Engineer: The target is a cytotoxin from the Parcubacteria group, or possibly one domain of it: MSLLFTEPFKRDYGELPAKIQQALDKALKLLMSNARHPSLRARKLPGTEIWYARITRDYRFTFQHAGDSVILRRTGTHDILKRERKI

The starting binder is a 120-residue nanobody: QLQLVESGGGLVQAGGSMRLSCAASGTSFIPLVGWHRQAPGKQRELVARIVFQQTYYDDSVKGRFTISRDNTKNTVYLQMNSLKVEDTAVYYCAASNRMSVDSGGDFAYWGQGTQVTVSS

Co-folded model of the target and the binder:
Amino acid sequence: MSLLFTEPFKRDYGELPAKIQQALDKALKLLMSNARHPSLRARKLPGTEIWYARITRDYRFTFQHAGDSVILRRTGTHDILKRERKI
Amino acid sequence: QLQLVESGGGLVQAGGSMRLSCAASGTSFIPLVGWHRQAPGKQRELVARIVFQQTYYDDSVKGRFTISRDNTKNTVYLQMNSLKVEDTAVYYCAASNRMSVDSGGDFAYWGQGTQVTVSS
């Protein structure tokens, strides 16, 4: 499995607090090794092909599958889930 | 357009130190950056890479070179200490937007290179 970093995701990453960046780094490594790992709590956003996963209590990231790749979309607080459902 | 620009190369005496910089533009962050070098008549080789907070070094430079990054400046550095004549090469910064379990990544973006010359 490979991760594809989009410009929106990279921009969001840079805006995260340093501790959350470190937690996200660990979550992404875990996703590459075991997408089913319980700590990720990966779930599909209803009505979409977009998934979200846990970084910490208050932080999430979103992604979608593309063959053997995972396209990383957004990261931030829970508010990113509202953005993913719009437009 | 992601662009990489190396700087900091030049002439240095053996035993000396030098720091290379790789400034990125056209993107907010680069997850995977590597420094490569190519000496005259030799193949280009990976010297060091950084993936988030993890680093890798070729055995020939381990303990002498340090890769680091400053995300606020979107810049990656290669600090080179205890330089040897054998370190003489053109040094290239390279980057990837793809990361995989089995490799350091396929580097898709390359800088123009900066010459490092170590005299005895």

What does the site look like?

Analyst: The nanobody's CDR3 pairs backbone to backbone with a target strand at Leu3 and Phe5. CDR1 meets helical target residues Glu7, Lys10 and Tyr13, while CDR2 reaches the target's Phe5, Asp25 and Lys29. Numbering is sequential along each chain and follows no antibody scheme. All structures and binding changes here are computed predictions, not measurements.

Engineer: In CDR2, Phe52 rests against the target's Phe5, Tyr13, Asp25 and Leu28. What does Phe52Leu do?

Analyst: It is predicted to improve binding and becomes the baseline, the best design so far, on which the next is built and judged. Leucine keeps those contacts except Tyr13, while the binder's Arg98 loses touch with target Leu4. A smaller aliphatic side chain may fit this spot more comfortably.

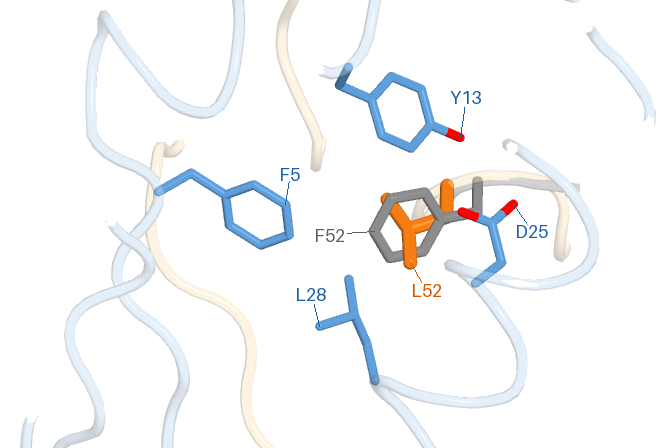
Phe52Leu beside target Phe5, Tyr13, Asp25 and Leu28, with the old side chain gray, the new one orange and target residues blue. Here and below, any dashes link polar atoms that lie close in one sampled model; the text goes by what most predictions agree on, which may be fewer bonds.

Engineer: Ser100 in CDR3 lies against the target's Ser2. How does Ser100Arg fare?

Analyst: Predicted binding is about the same, so the baseline keeps serine. Arginine only grazes the target's Met1, Ser2 and Met32, apparently finding no partner for its charge.

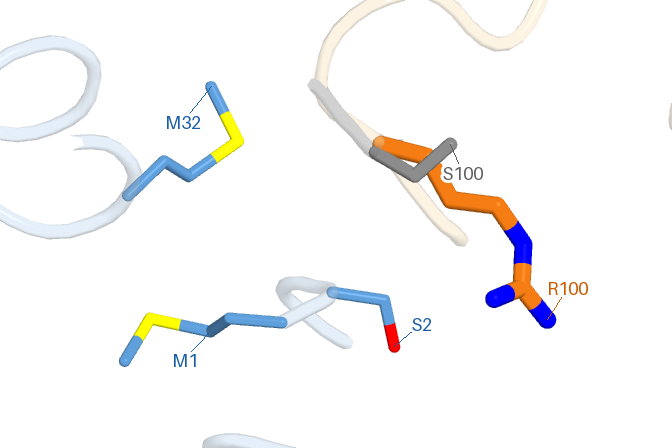
Ser100Arg with target Met1, Ser2 and Met32.

Engineer: Its neighbor Met99 makes a backbone hydrogen bond with target Leu3 and packs against Leu3, Phe5 and Met32. What about Met99Ile?

Analyst: The calculation strongly favors it, and it joins Leu52 in the baseline. Isoleucine has the same partners. Elsewhere, the binder's Arg98 regains target Leu4, and its Ser28 loses a hydrogen bond to target Arg11. Those shifts hardly explain so large a gain, but a beta-branched residue suits an extended backbone and may steady the strand pairing.

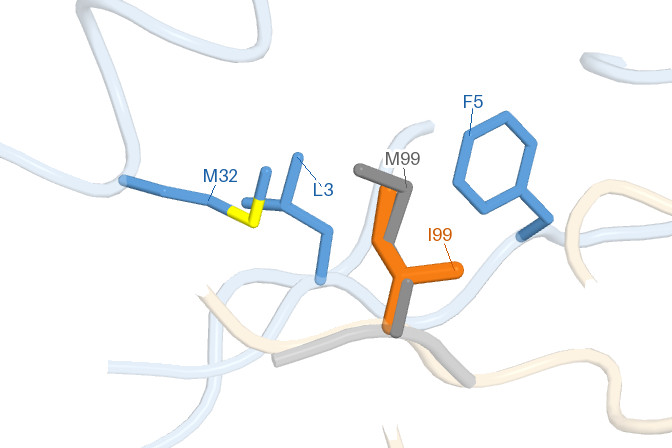
Met99Ile with target Leu3, Phe5 and Met32.

Engineer: Gln53 in CDR2 only brushes the target's Tyr13 and Asp25. What happens with Gln53Arg?

Analyst: The calculation is essentially indifferent, and the baseline stands. Arginine forms a salt bridge with the target's Asp25, hydrogen-bonds to Gln21 and leans on Gln22. The cost of taking these polar groups out of water may offset the new contacts.

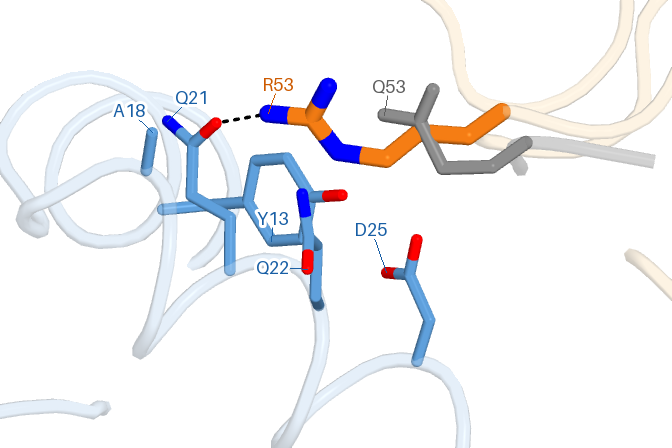
Gln53Arg with target Tyr13, Gln21, Gln22 and Asp25.

Engineer: Arg98 in CDR3 hydrogen-bonds to the target's Ser2 and Ser69 and lies along Ser2 and Leu4. What does Arg98Gly do?

Analyst: It is predicted to weaken binding greatly, so arginine stays. Glycine has only faint contact with the target's Leu3 and Leu4. Losing the side chain's bonds and packing is the likely cause, perhaps compounded by a looser backbone.

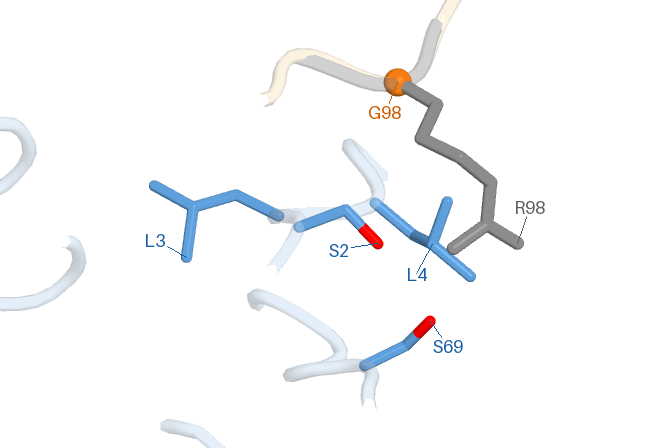
Arg98Gly with target Ser2, Leu3, Leu4 and Ser69.

Engineer: Consider Gln53Arg/Val101Leu. Gln53 skims the target's Tyr13 and Asp25, and Val101 in CDR3 scarcely reaches its Met1 and Met32.

Analyst: The pair is predicted to strengthen binding, and both enter the baseline. Leu101 packs against the target's Met32 and Ser33. Arg53 again engages target Gln21, Gln22 and Asp25, now packing against the aspartate too. Since Gln53Arg alone changes little, leucine's longer reach probably makes the difference, although it may depend on the arginine.

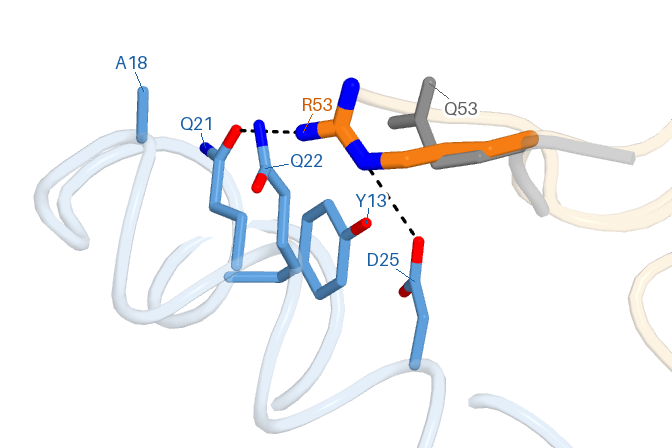
Gln53Arg, from the paired design, with target Tyr13, Gln21, Gln22 and Asp25.

Engineer: Leu52 now sits against the target's Phe5 and Asp25. How does Leu52His compare?

Analyst: It is strongly disfavored by the calculation and is dropped. Histidine touches Asp25 but loses Phe5, and the binder's Arg53 loses its bond to target Gln21 and its packing against Asp25. A polar ring seems a poor replacement for leucine beside a hydrophobic partner.

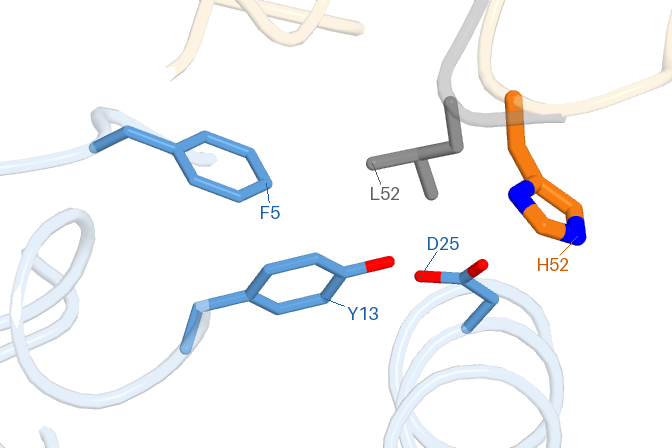
Leu52His with target Phe5, Tyr13 and Asp25.

Engineer: What about Arg53Tyr/Asn97Val? Arg53 engages the target's Gln21, Gln22 and Asp25. Asn97 in CDR3 pairs with the backbone of target Phe5 and hydrogen-bonds to Lys10.

Analyst: Together they are predicted to impair binding severely, and neither is kept. Tyrosine rests on the target's Tyr13 and Asp25, without the salt bridge or Gln21 bond. Valine preserves the backbone pairing, but target Lys10 loses its bonds to both position 97 and the backbone of the binder's Phe29. Either substitution could be responsible.

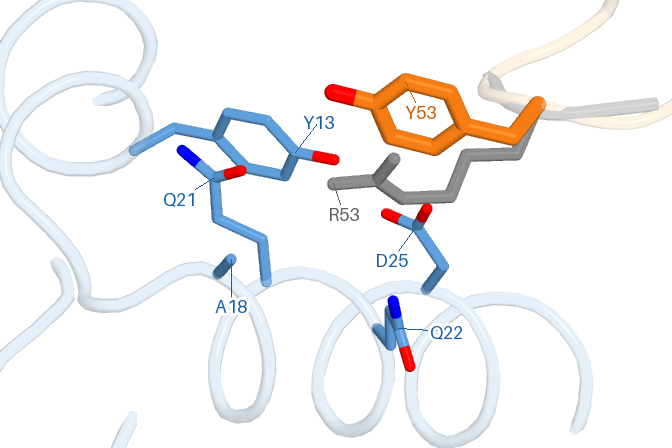
Arg53Tyr with target Tyr13, Gln21, Gln22 and Asp25.

Engineer: Ile99 nestles among the target's Leu3, Phe5 and Met32. What follows from Ile99Val?

Analyst: Binding is predicted to weaken, so isoleucine remains. Valine keeps the backbone bond to Leu3 but packs only against Phe5 and Met32, and the binder's Arg98 slips off target Leu4. Valine is also beta-branched, so isoleucine's extra carbon probably matters for filling the space.

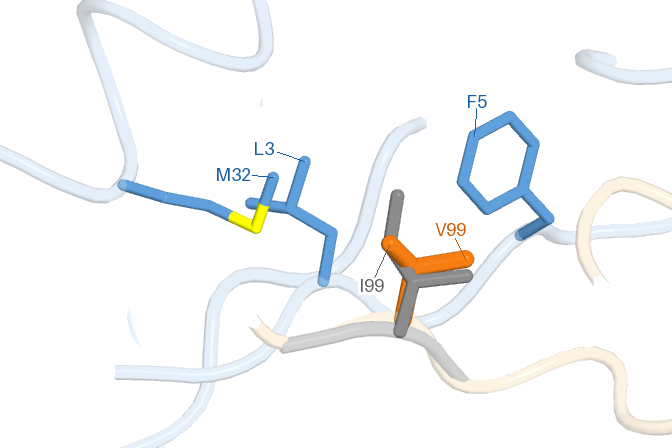
Ile99Val with target Leu3, Phe5 and Met32.

Engineer: And Asn97Ile alone, replacing the residue bonded to the target's Phe5 backbone and Lys10?

Analyst: The calculation disfavors it heavily, leaving the baseline as it is. Isoleucine holds the backbone pairing and adds contact with target Leu4, but Lys10 loses its bonds to this position and the binder's Phe29. Hydrophobic packing apparently cannot replace that polar network.

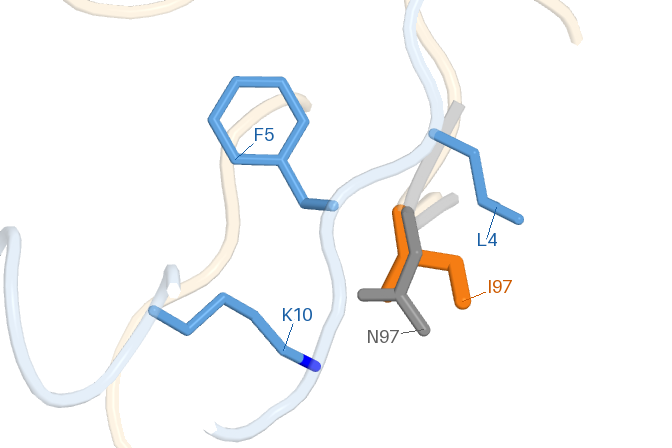
Asn97Ile with target Leu4, Phe5 and Lys10.

Engineer: Back at Leu52, which contacts the target's Phe5 and Asp25, what does Leu52Tyr give?

Analyst: It is predicted to impair binding sharply, and leucine stays. Tyrosine touches both partners, but the binder's Arg53 loses its salt bridge and packing with Asp25 and its bond to target Gln21. The bulky ring may displace its neighbor. Phenylalanine, histidine and tyrosine all trail leucine, suggesting that rings fit less well here.

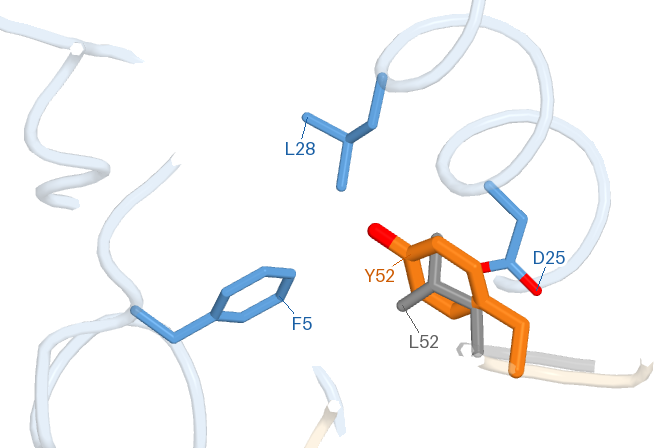
Leu52Tyr with target Phe5, Asp25 and Leu28.

Engineer: Take Arg53Ser/Asn97Leu. The arginine holds the target's Gln21, Gln22 and Asp25, and the asparagine its Phe5 and Lys10.

Analyst: This design is predicted to weaken binding greatly and is set aside. Serine hardly reaches the target's Asp25 and Lys29. Leucine keeps the backbone pairing without the Lys10 bond. The binder's Phe29 also loses its Lys10 bond and Arg98 its contact with target Leu4, though binder Ser28 regains target Arg11. The damage around Lys10 resembles that from Asn97Ile, but serine may contribute to the decline.

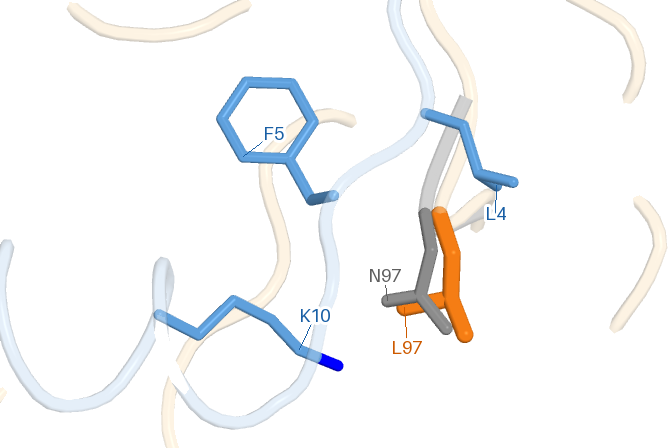
Asn97Leu with target Leu4, Phe5 and Lys10.

Engineer: How does Arg98Tyr do, given arginine's contacts with the target's Ser2, Leu4 and Ser69?

Analyst: It is disfavored by the calculation and is not carried forward. Tyrosine lies against Leu4 but bonds to neither serine. The retained packing may explain why the penalty is milder than with glycine.

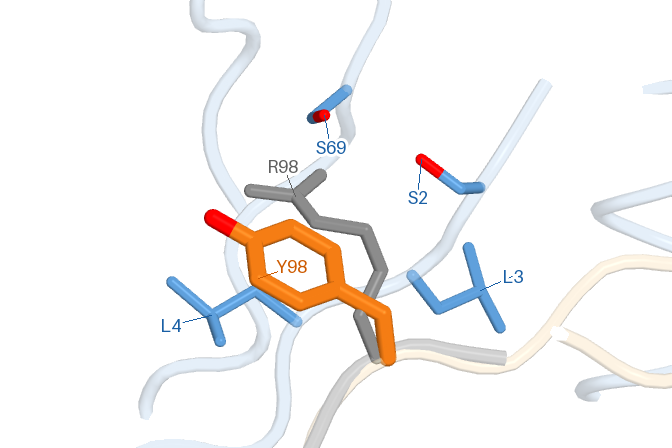
Arg98Tyr with target Ser2, Leu3, Leu4 and Ser69.

Engineer: What does Asn97Gln do at the position bonded to target Phe5 and Lys10?

Analyst: It is predicted to impair binding, so asparagine stays. Glutamine makes both bonds, and the contacts therefore do not explain the loss. Its longer side chain may reach Lys10 with poorer geometry or give up more flexibility to do so.

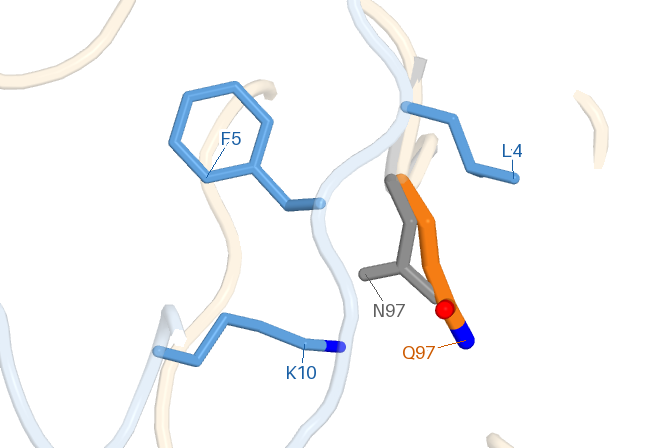
Asn97Gln with target Leu4, Phe5 and Lys10.

Engineer: And Asn97Arg, starting from those same bonds to target Phe5 and Lys10?

Analyst: The calculation strongly disfavors it, and the baseline holds. Arginine keeps the backbone pairing and touches target Leu4, but has no bond to Lys10. Its side chain cannot accept a hydrogen bond from lysine, and the positive charges may repel.

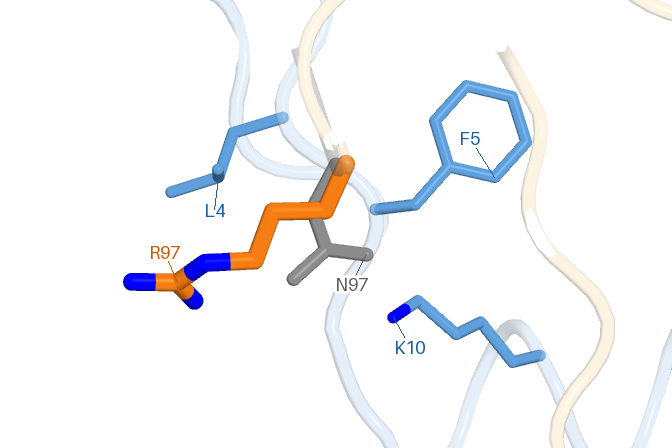
Asn97Arg with target Leu4, Phe5 and Lys10.

Engineer: The binder's Leu32 in CDR1 and Ser103 in CDR3 have no steady contact with the target. What about Leu32Asn/Ser103Thr?

Analyst: Predicted binding hardly moves, and neither is adopted. The new residues make no lasting contact either, which probably accounts for the result.

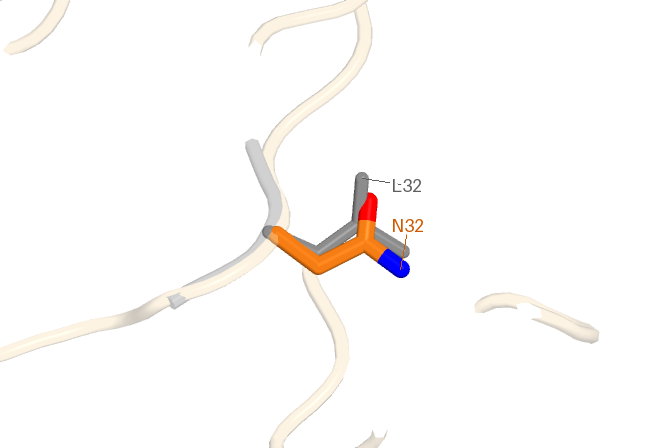
Leu32Asn, with no target residue near enough to be drawn.

Engineer: Thr27 in CDR1 hydrogen-bonds to the target's Glu7 and Lys10, and Asn97 to its Phe5 and Lys10. How does Thr27Lys/Asn97Gln fare?

Analyst: It is predicted to weaken binding and is not kept. Lys27 finds no stable partner, while Gln97 retains both bonds and packs against Lys10. The binder's Phe29 loses its hold on Lys10, and its Ser28 picks up target Glu7 and Lys10. Asn97Gln alone is also disfavored, so the effect of Thr27Lys is unclear.

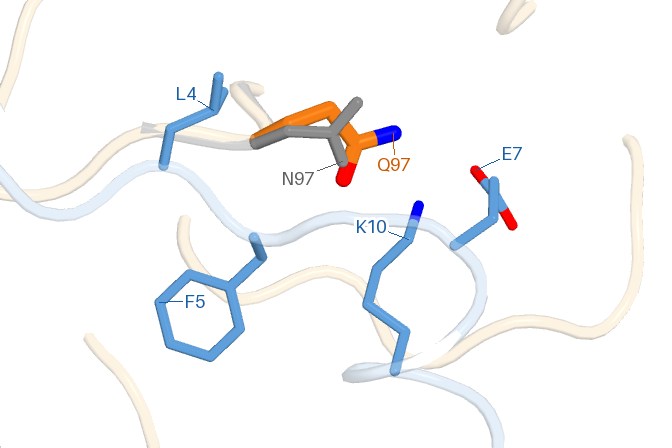
Asn97Gln, from the paired design, with target Leu4, Phe5, Glu7 and Lys10.

Engineer: Ile30 in CDR1 has no steady target contact, and Gln54 in CDR2 just grazes target Lys29. What does Ile30Pro/Gln54Asp do?

Analyst: The calculation puts it about level with the baseline, which stays unchanged. Asp54 forms a salt bridge with Lys29, Pro30 brushes target Lys10, and the binder's Leu52 gains target Leu28. However, the binder's Phe29 loses its contacts with target Lys10 and Tyr13. Gains in CDR2 may cancel losses in CDR1, but neither substitution appears alone.

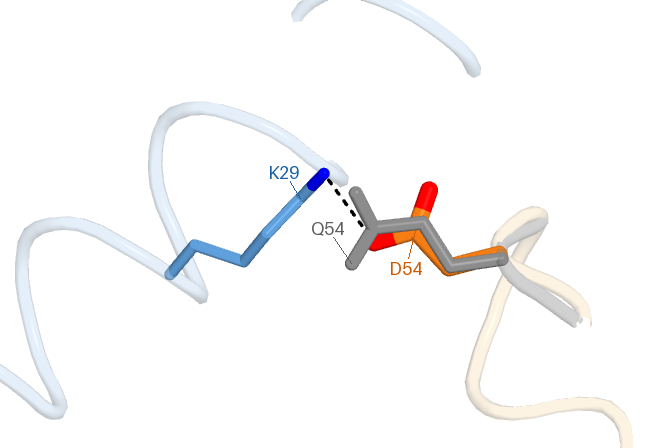
Gln54Asp with target Lys29.

Engineer: Which design is best overall?

Analyst: Phe52Leu/Gln53Arg/Met99Ile/Val101Leu. It is predicted to improve binding greatly over the start, and its interface is modelled with confidence. Its sequence is: QLQLVESGGGLVQAGGSMRLSCAASGTSFIPLVGWHRQAPGKQRELVARIVLRQTYYDDSVKGRFTISRDNTKNTVYLQMNSLKVEDTAVYYCAASNRISLDSGGDFAYWGQGTQVTVSS

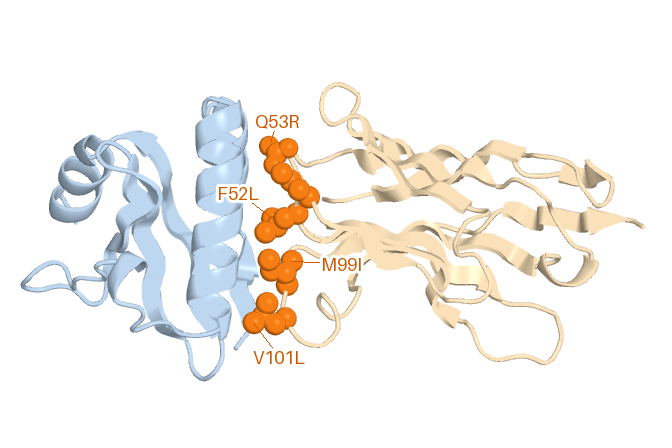
The whole final complex, with the target pale blue, the binder pale orange and the side chains that differ from the start as orange spheres.

Engineer: What does this target want from a binder?

Analyst: The predictions favor a CDR3 that pairs with the target strand at Leu3 and Phe5 and covers the adjoining hydrophobic surface. Isoleucine is preferred over methionine or valine at binder position 99, and leucine at 101, alongside Arg53, is favored against the target's Met32 and Ser33. Position 97 appears to need a short hydrogen-bond acceptor, asparagine, for target Lys10. Arginine at 98 supplies both packing against target Leu4 and bonds to Ser2 and Ser69.

In CDR2, the predictions favor leucine at 52 against target Phe5. Arg53 bridges to target Asp25, although that substitution alone brings no computed gain. In CDR1, Thr27 and Phe29 surround target Lys10 and Pro31 rests on Phe5, but no design isolates their worth.

The calculation argues against rings at 52, hydrophobic, longer or positive side chains at 97, losing arginine's hydrogen bonds at 98, and shortening 99 to valine.